The surface that this nanobody covered on its target, the DNA/RNA-binding protein Alba from the TACK group, was made of two helices, nearby loops and the end of a strand. It offered hydrophobic side chains, small polar residues and several arginines. Every structure and binding effect described here was a prediction, made by evaluating modelled interfaces, and none was measured.

Target sequence: MLSEQRRVTVGNKPLSNYIALVSTFLSQGVKEVVIRGKGENISKAVDLYNILHRRLGDYLKLTNVSIGTERVGGRAVSYIEITLQRTY

Starting nanobody: QVQLQESGGGLEQAGDSLRLSCAASGLSVYLPAMGWFRQAPGKEREFVAYINWIRGSTYYTNSVKGRFTISRDNAKNTVYLQMNSLKPEDTAVYYCARALFFDPDTNADYASYWGQGTQVTVSS

The predicted pose of the binder on its target:
């Protein structure tokens, strides 16, 4: 079976929607969640991480941060991916 | 599937005590928070109390602080709300809810599962 990892791509919705999505993945037994943000949503992806870390600490452990660029319609767009692992 | 079953509601006199139970069936090991909410007729649902298993923290809304106590048993599948010094304004349907965590600011929005509710009525 494939490892259980799910991605949350942060967009224009309130952070509570993304918190609920993370909660849903974890309730299904998912081990790793990757928070992805692009362009103007990079800060919001970090905000989501900060809320989760404040509430759960190392029970949802930061295991990786990736930064880079990707092309969207011929433009380079910055991104961040934050990987969190459930330790409980 | 995870299901939540409240019990222990009823009709009480002001000043009396009542203990609510919330039993979870199924596996919810990955959602380590449970909370109680209540809804009076014609009012919005309001937060009452929560407990986080992993962090070991509890929180109570101001109107019940010192009167209500949230606790869990050693089996981890049942949470209690001990309600002492009941007042008529405690009259409501009481719901339990389960979540990854509860936050004093946005508690209801974090709930993943809800019980069906149990009625508590407190007369003067």
């Amino acid at each position: 079976m494939l490892s259980e990892q799910r991605r949350v791509t942060v967009g224009n919705k309130p952070l509570s929607n993304y918190i609920a999505l993370v909660s849903t993945f974890l309730s299904q037994g998912v081990k790793e969640v990757v928070i992805r943000g692009k362009g103007e949503n990079i800060s919001k992806a970090v905000d989501l991480y900060n809320i989760l870390h404040r509430r759960l600490g190392d029970y949802l452990k930061l295991t990786n941060v990736s930064i880079g660029t990707e092309r969207v319609g011929g433009r380079a767009v910055s991104y961040i991916e934050i990987t969190l692992q459930r330790t409980y | 599937q995870v299901q939540l079953q409240e019990s222990g509601g009823g009709l009480e006199q002001a000043g009396d005590s009542l203990r609510l139970s919330c039993a979870a069936s199924g596996l919810s090991v990955y959602l380590p928070a449970m909370g109680w909410f209540r809804q009076a007729p014609g009012k919005e649902r309001e937060f009452v109390a929560y407990i986080n298993w992993i962090r070991g923290s509890t929180y109570y809304t101001n109107s019940v602080k010192g009167r209500f106590t949230i606790s869990r048993d050693n089996a981890k599948n049942t949470v209690y709300l001990q309600m002492n010094s009941l007042k008529p304004e405690d009259t409501a349907v009481y719901y339990c809810a389960r979540a990854l965590f509860f936050d004093p600011d946005t508690n209801a929005d974090y709930a993943s599962y809800w019980g069906q509710g149990t009625q508590v009525t407190v007369s003067s």

Residues are numbered sequentially along each chain, without an antibody numbering scheme. At the start, the binder's CDR1 loop lay against target Leu26, Ser27, Gly29, Arg86 and Tyr88. CDR2 met target Tyr59 and Tyr88, and CDR3 covered the helices around target Ile19, Arg55 and Leu56. Each design was made by changing the binder, and was compared with the template, meaning the best design up to that point.

With Y30V, the binder was predicted to underperform the template. Binder Tyr30, in CDR1, had rested against target Leu26, Ser27, Gly29 and Arg86, with a backbone hydrogen bond to target Tyr88. Valine is probably too short to span that patch, but the variant could not be placed reliably, so its contacts were unknown.

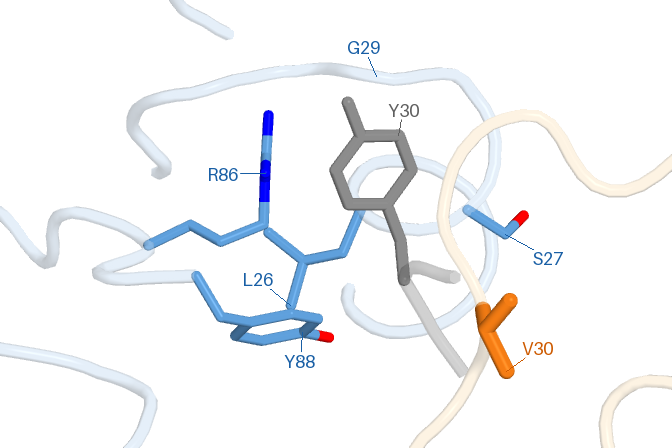
Y30V beside target Leu26, Ser27, Gly29, Arg86 and Tyr88, with the old side chain in gray, the new one in orange and target residues in blue. Only one of the repeated predictions is pictured each time, with dashes for its possible hydrogen bonds; only those that persist from model to model count as bonds in the text.

A99L was computed to be favorable for binding. Neither alanine nor leucine at this CDR3 position kept a contact with the target, but the pose shifted. Binder Tyr30 gained packing with target Gln28 and Tyr88, and binder Pro32 moved from target Tyr88 to Tyr59. The larger side chain may have acted indirectly, by bracing the loops. This design became the template.

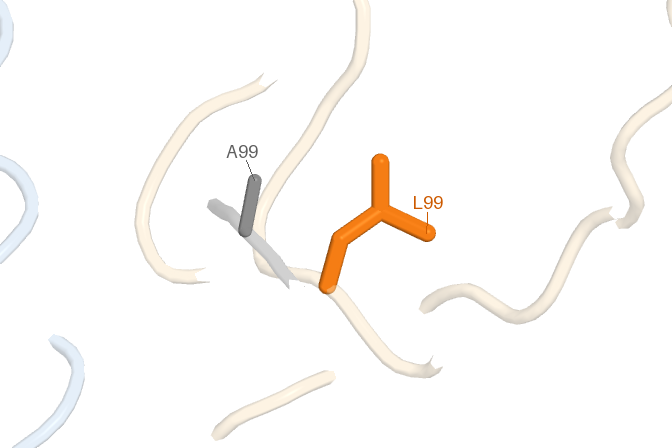
A99L, with no target residue near enough to draw.

The N52D variant gained predicted affinity. In CDR2, asparagine and aspartate both hydrogen-bonded to target Tyr59 and lay against it. A charged carboxylate may accept that bond more strongly than an amide does. Nearby, binder Arg55 moved from target Asp58 to Tyr59, and binder Pro32 regained target Tyr88 as binder Tyr30 lost its packing there. The change was carried forward.

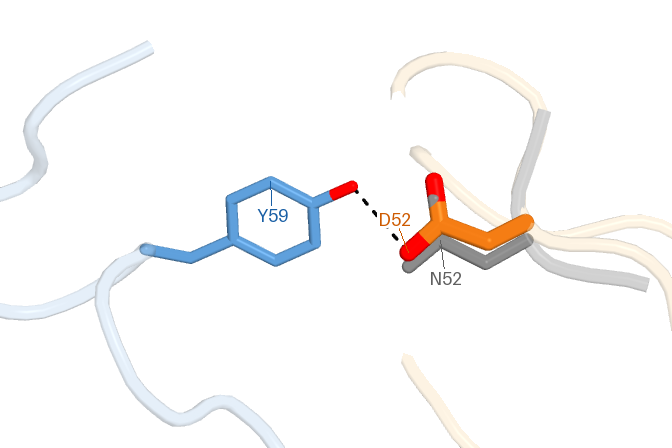
N52D beside target Tyr59.

Carrying L31V, the binder was expected to attach far less firmly. Binder Leu31, in CDR1, had leaned on target Ser27, and no trustworthy pose emerged with valine. Shorter and branched close to the backbone, valine may have lost that reach or disturbed the loop.

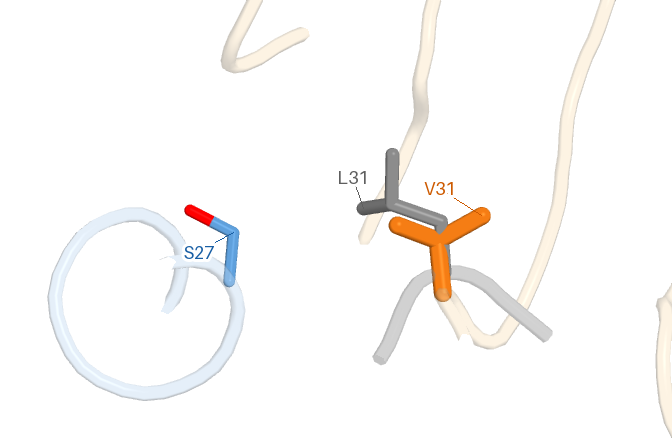
L31V beside target Ser27.

The F101T variant, built from the same template, was modelled as much the weaker binder. Binder Phe101, in CDR3, had nestled among target Ile19, Leu52, Arg55 and Leu56. Small, polar threonine would be expected to leave this largely hydrophobic site underfilled, although the variant's position on the target was too uncertain to show it.

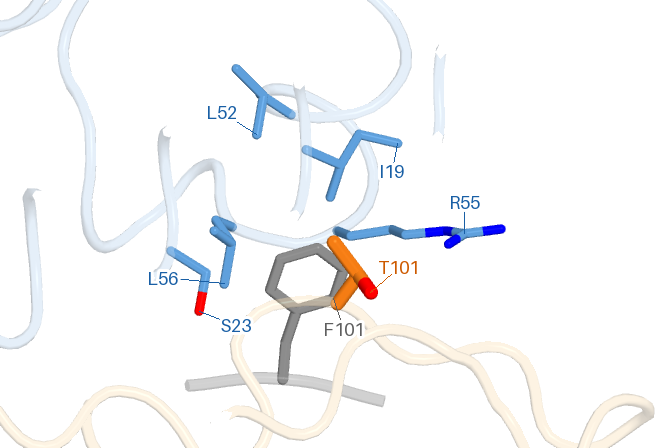
F101T with target Ile19, Ser23, Leu52, Arg55 and Leu56.

With S112A, the binder was predicted to perform about like the template. Neither side chain at this CDR3 position engaged the target consistently, so removing the hydroxyl apparently mattered little. The template stayed as it was.

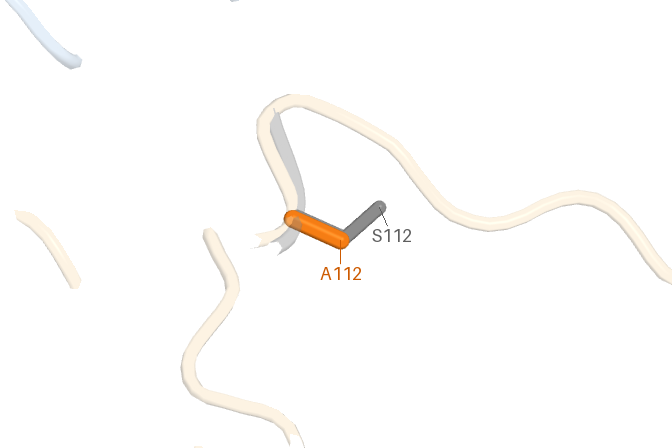
S112A, with no target residue within drawing range.

S28T/D109P was favorable in the prediction. Binder Ser28, in CDR1, had only grazed target Ser27, and threonine made no lasting contact. Position 109, in CDR3, made none before or after. The contacts did not explain the gain. Proline may have stiffened CDR3, but neither change could be credited alone, and both entered the template.

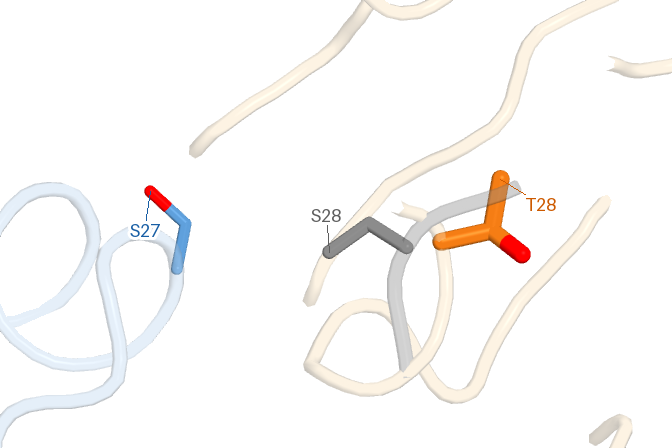
S28T beside target Ser27.

The W53L/S112A variant gained computed affinity. Neither position 53 in CDR2 nor position 112 in CDR3 held a contact with the target, before or after, so the cause was unclear. The earlier neutral result for S112A hinted at a role for W53L, but that result came from a different template. Both changes were kept.

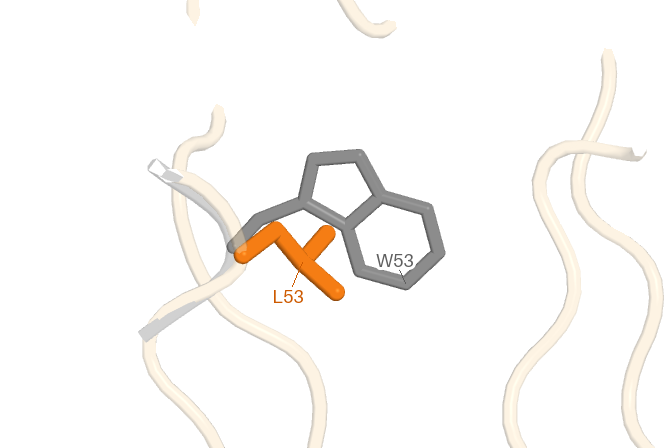
W53L, with no target residue close enough to show.

Carrying T28K/Y30P, the binder was predicted to hold on far less firmly. Position 28 remained out of contact. Binder Tyr30 had covered target Ser27, Gln28, Gly29 and Arg86, whereas proline met only target Tyr88 and lacked the backbone hydrogen bond to it. New contacts, including binder Val29 with target Gly29, did not compensate. Losing the tyrosine was the likelier cause, though the lysine may have contributed.

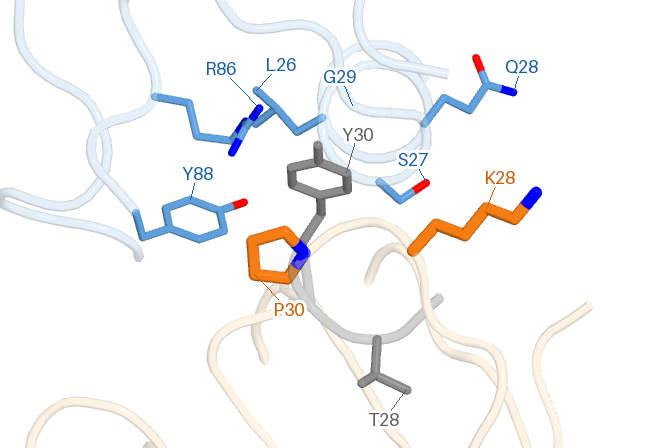
T28K/Y30P with target Leu26, Ser27, Gln28, Gly29, Arg86 and Tyr88.

The F102L/A111I variant, with both changes in CDR3, was computed to be much the weaker binder. Position 102 just brushed target Arg55 with either side chain. Binder Ala111 had sat against target Ser23, and isoleucine extended to target Thr24 and Ser27 as well. Meanwhile, binder Asp105 lost its salt bridge to target Arg55. Extra bulk against the helix may have displaced the loop, though the two changes were not separated. A broader contact was no guarantee of a better design.

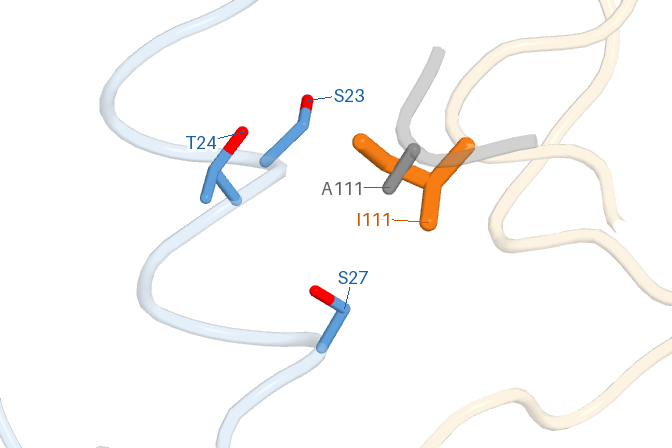
A111I with target Ser23, Thr24 and Ser27.

Assessed on the current template, L31V was predicted to underperform it by a wide margin. As before, binder Leu31 had touched target Ser27, and the valine variant had no dependable pose. The repeat suggested that leucine mattered more than its modest contact implied, perhaps by shaping CDR1.

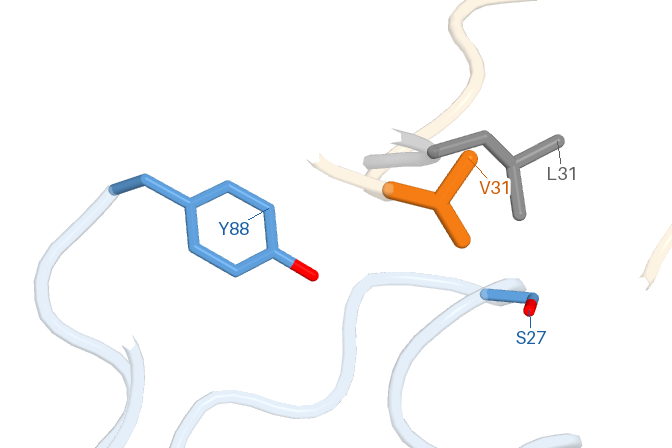
L31V with target Ser27 and Tyr88.

Y30F/D52N was computed to be unfavorable. Binder Phe30 left the tyrosine's patch for target Tyr59 and Tyr88, and its backbone bonded to Tyr59 instead of Tyr88. Binder Asn52 lost the aspartate's hold on target Tyr59, while binder Arg55 swung from that residue into a salt bridge with target Asp58. Two conservative changes had together rearranged the contacts of both CDR1 and CDR2.

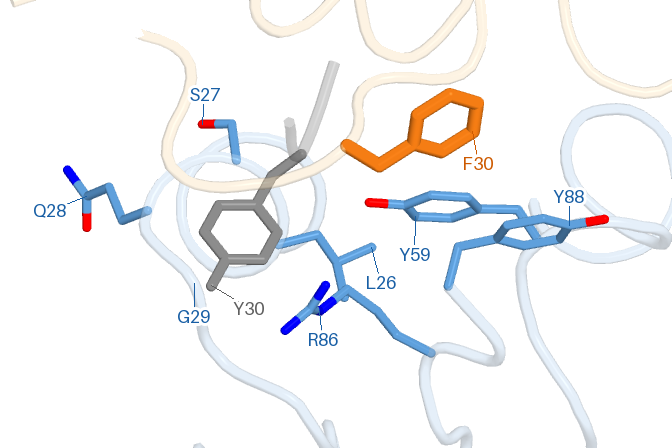
Y30F with target Leu26, Ser27, Gln28, Gly29, Tyr59, Arg86 and Tyr88.

The D52N/P104A variant lost a great deal of predicted affinity. Binder Asn52 only skimmed target Tyr59, without the hydrogen bond. In CDR3, binder Pro104 had pressed against target Arg55, which alanine hardly reached. Binder Arg55 again paired with target Asp58. Weakened contacts at both sites, and possibly a more flexible CDR3, could account for the loss.

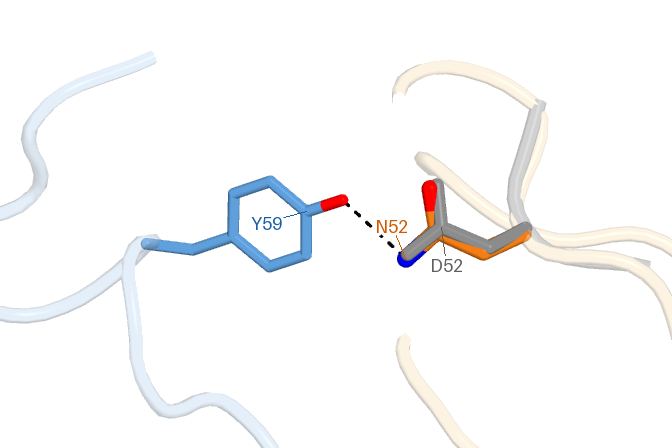
D52N beside target Tyr59.

Carrying Y30F alone, the binder was expected to attach less firmly. Phenylalanine met only target Tyr88, giving up the backbone hydrogen bond and the contacts with target Ser27, Gln28, Gly29 and Arg86. Binder Val29 took over target Ser27 and Gly29, and the salt bridge from binder Arg55 to target Asp58 appeared again. Since only a hydroxyl had been removed, that group probably helped seat the ring on this polar patch.

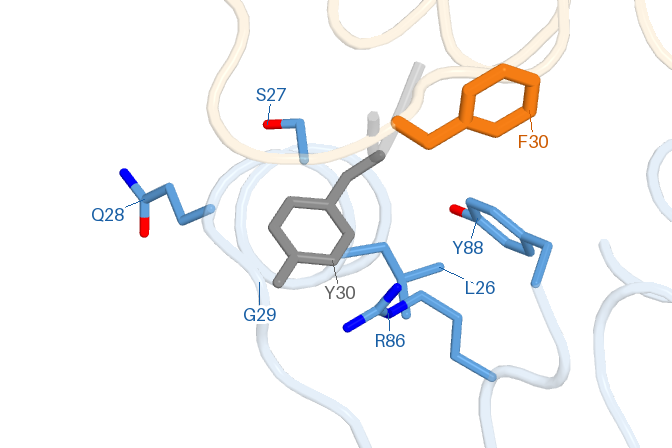
Y30F with target Leu26, Ser27, Gln28, Gly29, Arg86 and Tyr88.

The Y30R variant was modelled as a far weaker binder than the template. Arginine made only glancing contact with target Tyr88 and kept none of the tyrosine's other interactions. A flexible, positive side chain seemed a poor substitute for a flat ring, especially near target Arg86. Gains elsewhere, including the same salt bridge to target Asp58, did not make up the difference.

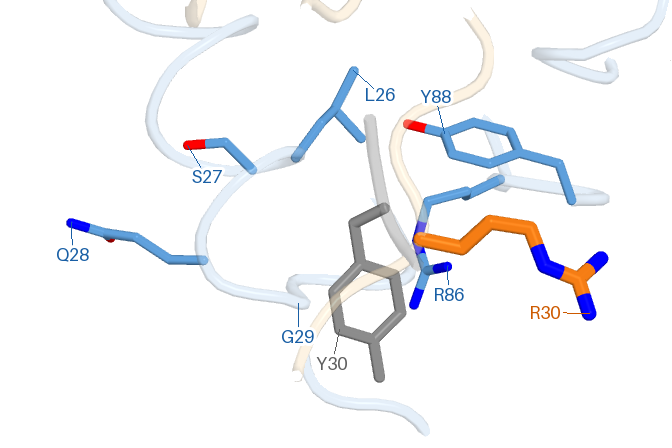
Y30R among target Leu26, Ser27, Gln28, Gly29, Arg86 and Tyr88.

With Y30P/D52N, the binder was predicted to fall far short of the template. Binder Pro30 lay against target Tyr88 and bonded through its backbone to target Tyr59, abandoning the tyrosine's patch. Binder Asn52 and Arg55 both lost target Tyr59, the latter turning to target Asp58, and binder Pro32 lost target Tyr88. The rearrangement resembled that of Y30F/D52N, and the larger loss may have reflected proline's small size or constrained backbone.

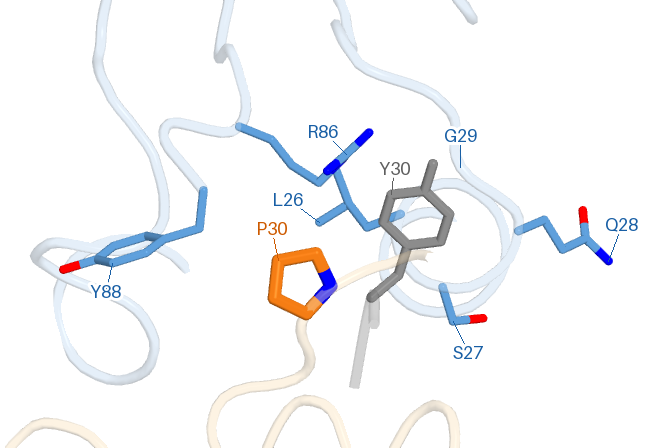
Y30P with target Leu26, Ser27, Gln28, Gly29, Arg86 and Tyr88.

F101M/D105E was unfavorable in the prediction. Binder Met101 retained target Arg55 and Leu56 but lost target Ile19 and Leu52. Binder Glu105 preserved the aspartate's salt bridges to target Arg54 and Arg55. The contacts therefore pointed to methionine filling the hydrophobic site less completely than the ring, though a cost from the longer acid could not be excluded.

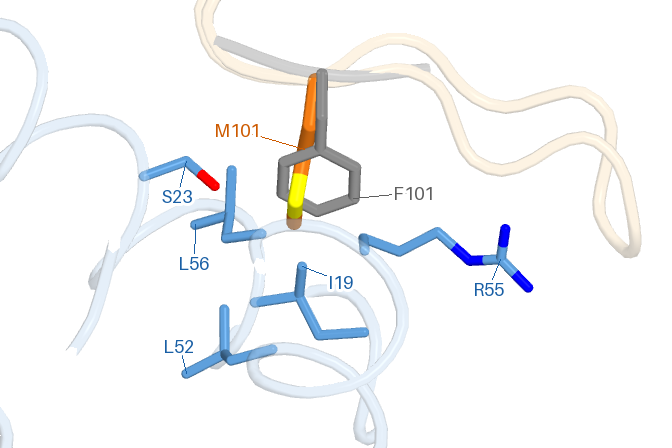
F101M with target Ile19, Ser23, Leu52, Arg55 and Leu56.

The P32Y variant suffered a large loss of computed affinity. Binder Pro32, in CDR1, had fitted against target Tyr59 and Tyr88, and proline rings often stack well on aromatic faces. Tyrosine may have crowded the site or loosened the loop, but no convincing pose was available to tell.

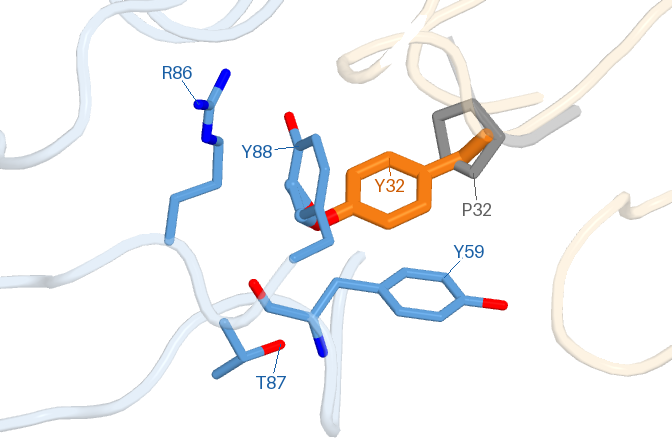
P32Y with target Tyr59, Arg86, Thr87 and Tyr88.

Carrying Y30N, the binder was predicted to attach less firmly. Asparagine kept the backbone hydrogen bond to target Tyr88 but lost the packing against target Ser27, Gln28, Gly29 and Arg86, while binder Tyr110 gained target Ser23. That bond and a polar side chain were apparently insufficient without the ring's broad surface.

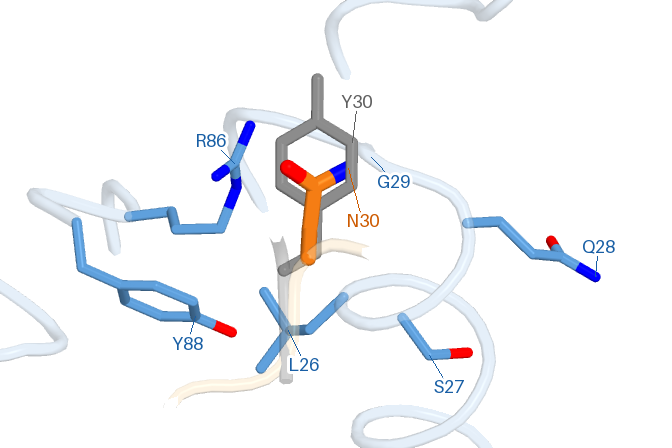
Y30N with target Leu26, Ser27, Gln28, Gly29, Arg86 and Tyr88.

The best design overall was the template established by W53L/S112A, which carried S28T, N52D, W53L, A99L, D109P and S112A. It was predicted to bind far better than the starting nanobody, and its interface was modelled with confidence.

Final nanobody: QVQLQESGGGLEQAGDSLRLSCAASGLTVYLPAMGWFRQAPGKEREFVAYIDLIRGSTYYTNSVKGRFTISRDNAKNTVYLQMNSLKPEDTAVYYCARLLFFDPDTNAPYAAYWGQGTQVTVSS

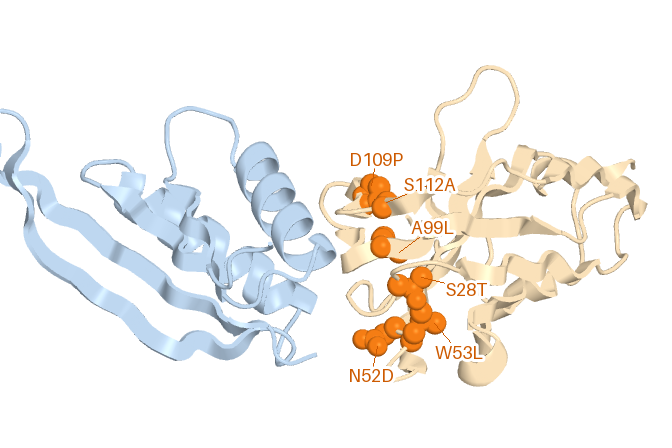
The whole final complex, with the target in pale blue, the binder in pale orange and side chains that differ from the start as orange spheres.

For this target, the predictions favored tyrosine at binder position 30, spread over target Ser27, Gln28, Gly29 and Arg86 with its backbone bonded to target Tyr88. Beside it they favored leucine at 31 and a compact proline at 32. Target Tyr59 was best served by aspartate at binder position 52, with binder Ile54 and Arg55 alongside.

On the helices, the favored arrangement placed the ring of binder Phe101 among target Ile19, Leu52, Arg55 and Leu56, with binder Leu100 and Tyr110 extending the cover. Binder Asp103 and Asp105 supplied negative charge for target Arg55, and Asp105 also reached target Arg54. Binder Pro104 and the small Ala111 looked worth keeping, although each was only changed as part of a pair.

The predictions argued against replacing binder Tyr30, even with phenylalanine, and against shortening Leu31, enlarging Pro32 or removing the ring of Phe101. A salt bridge from binder Arg55 to target Asp58 was no remedy for lost contacts. Most of the retained changes made no lasting contact with the target, which suggested preserving these anchors and seeking gains in the loop positions that support them.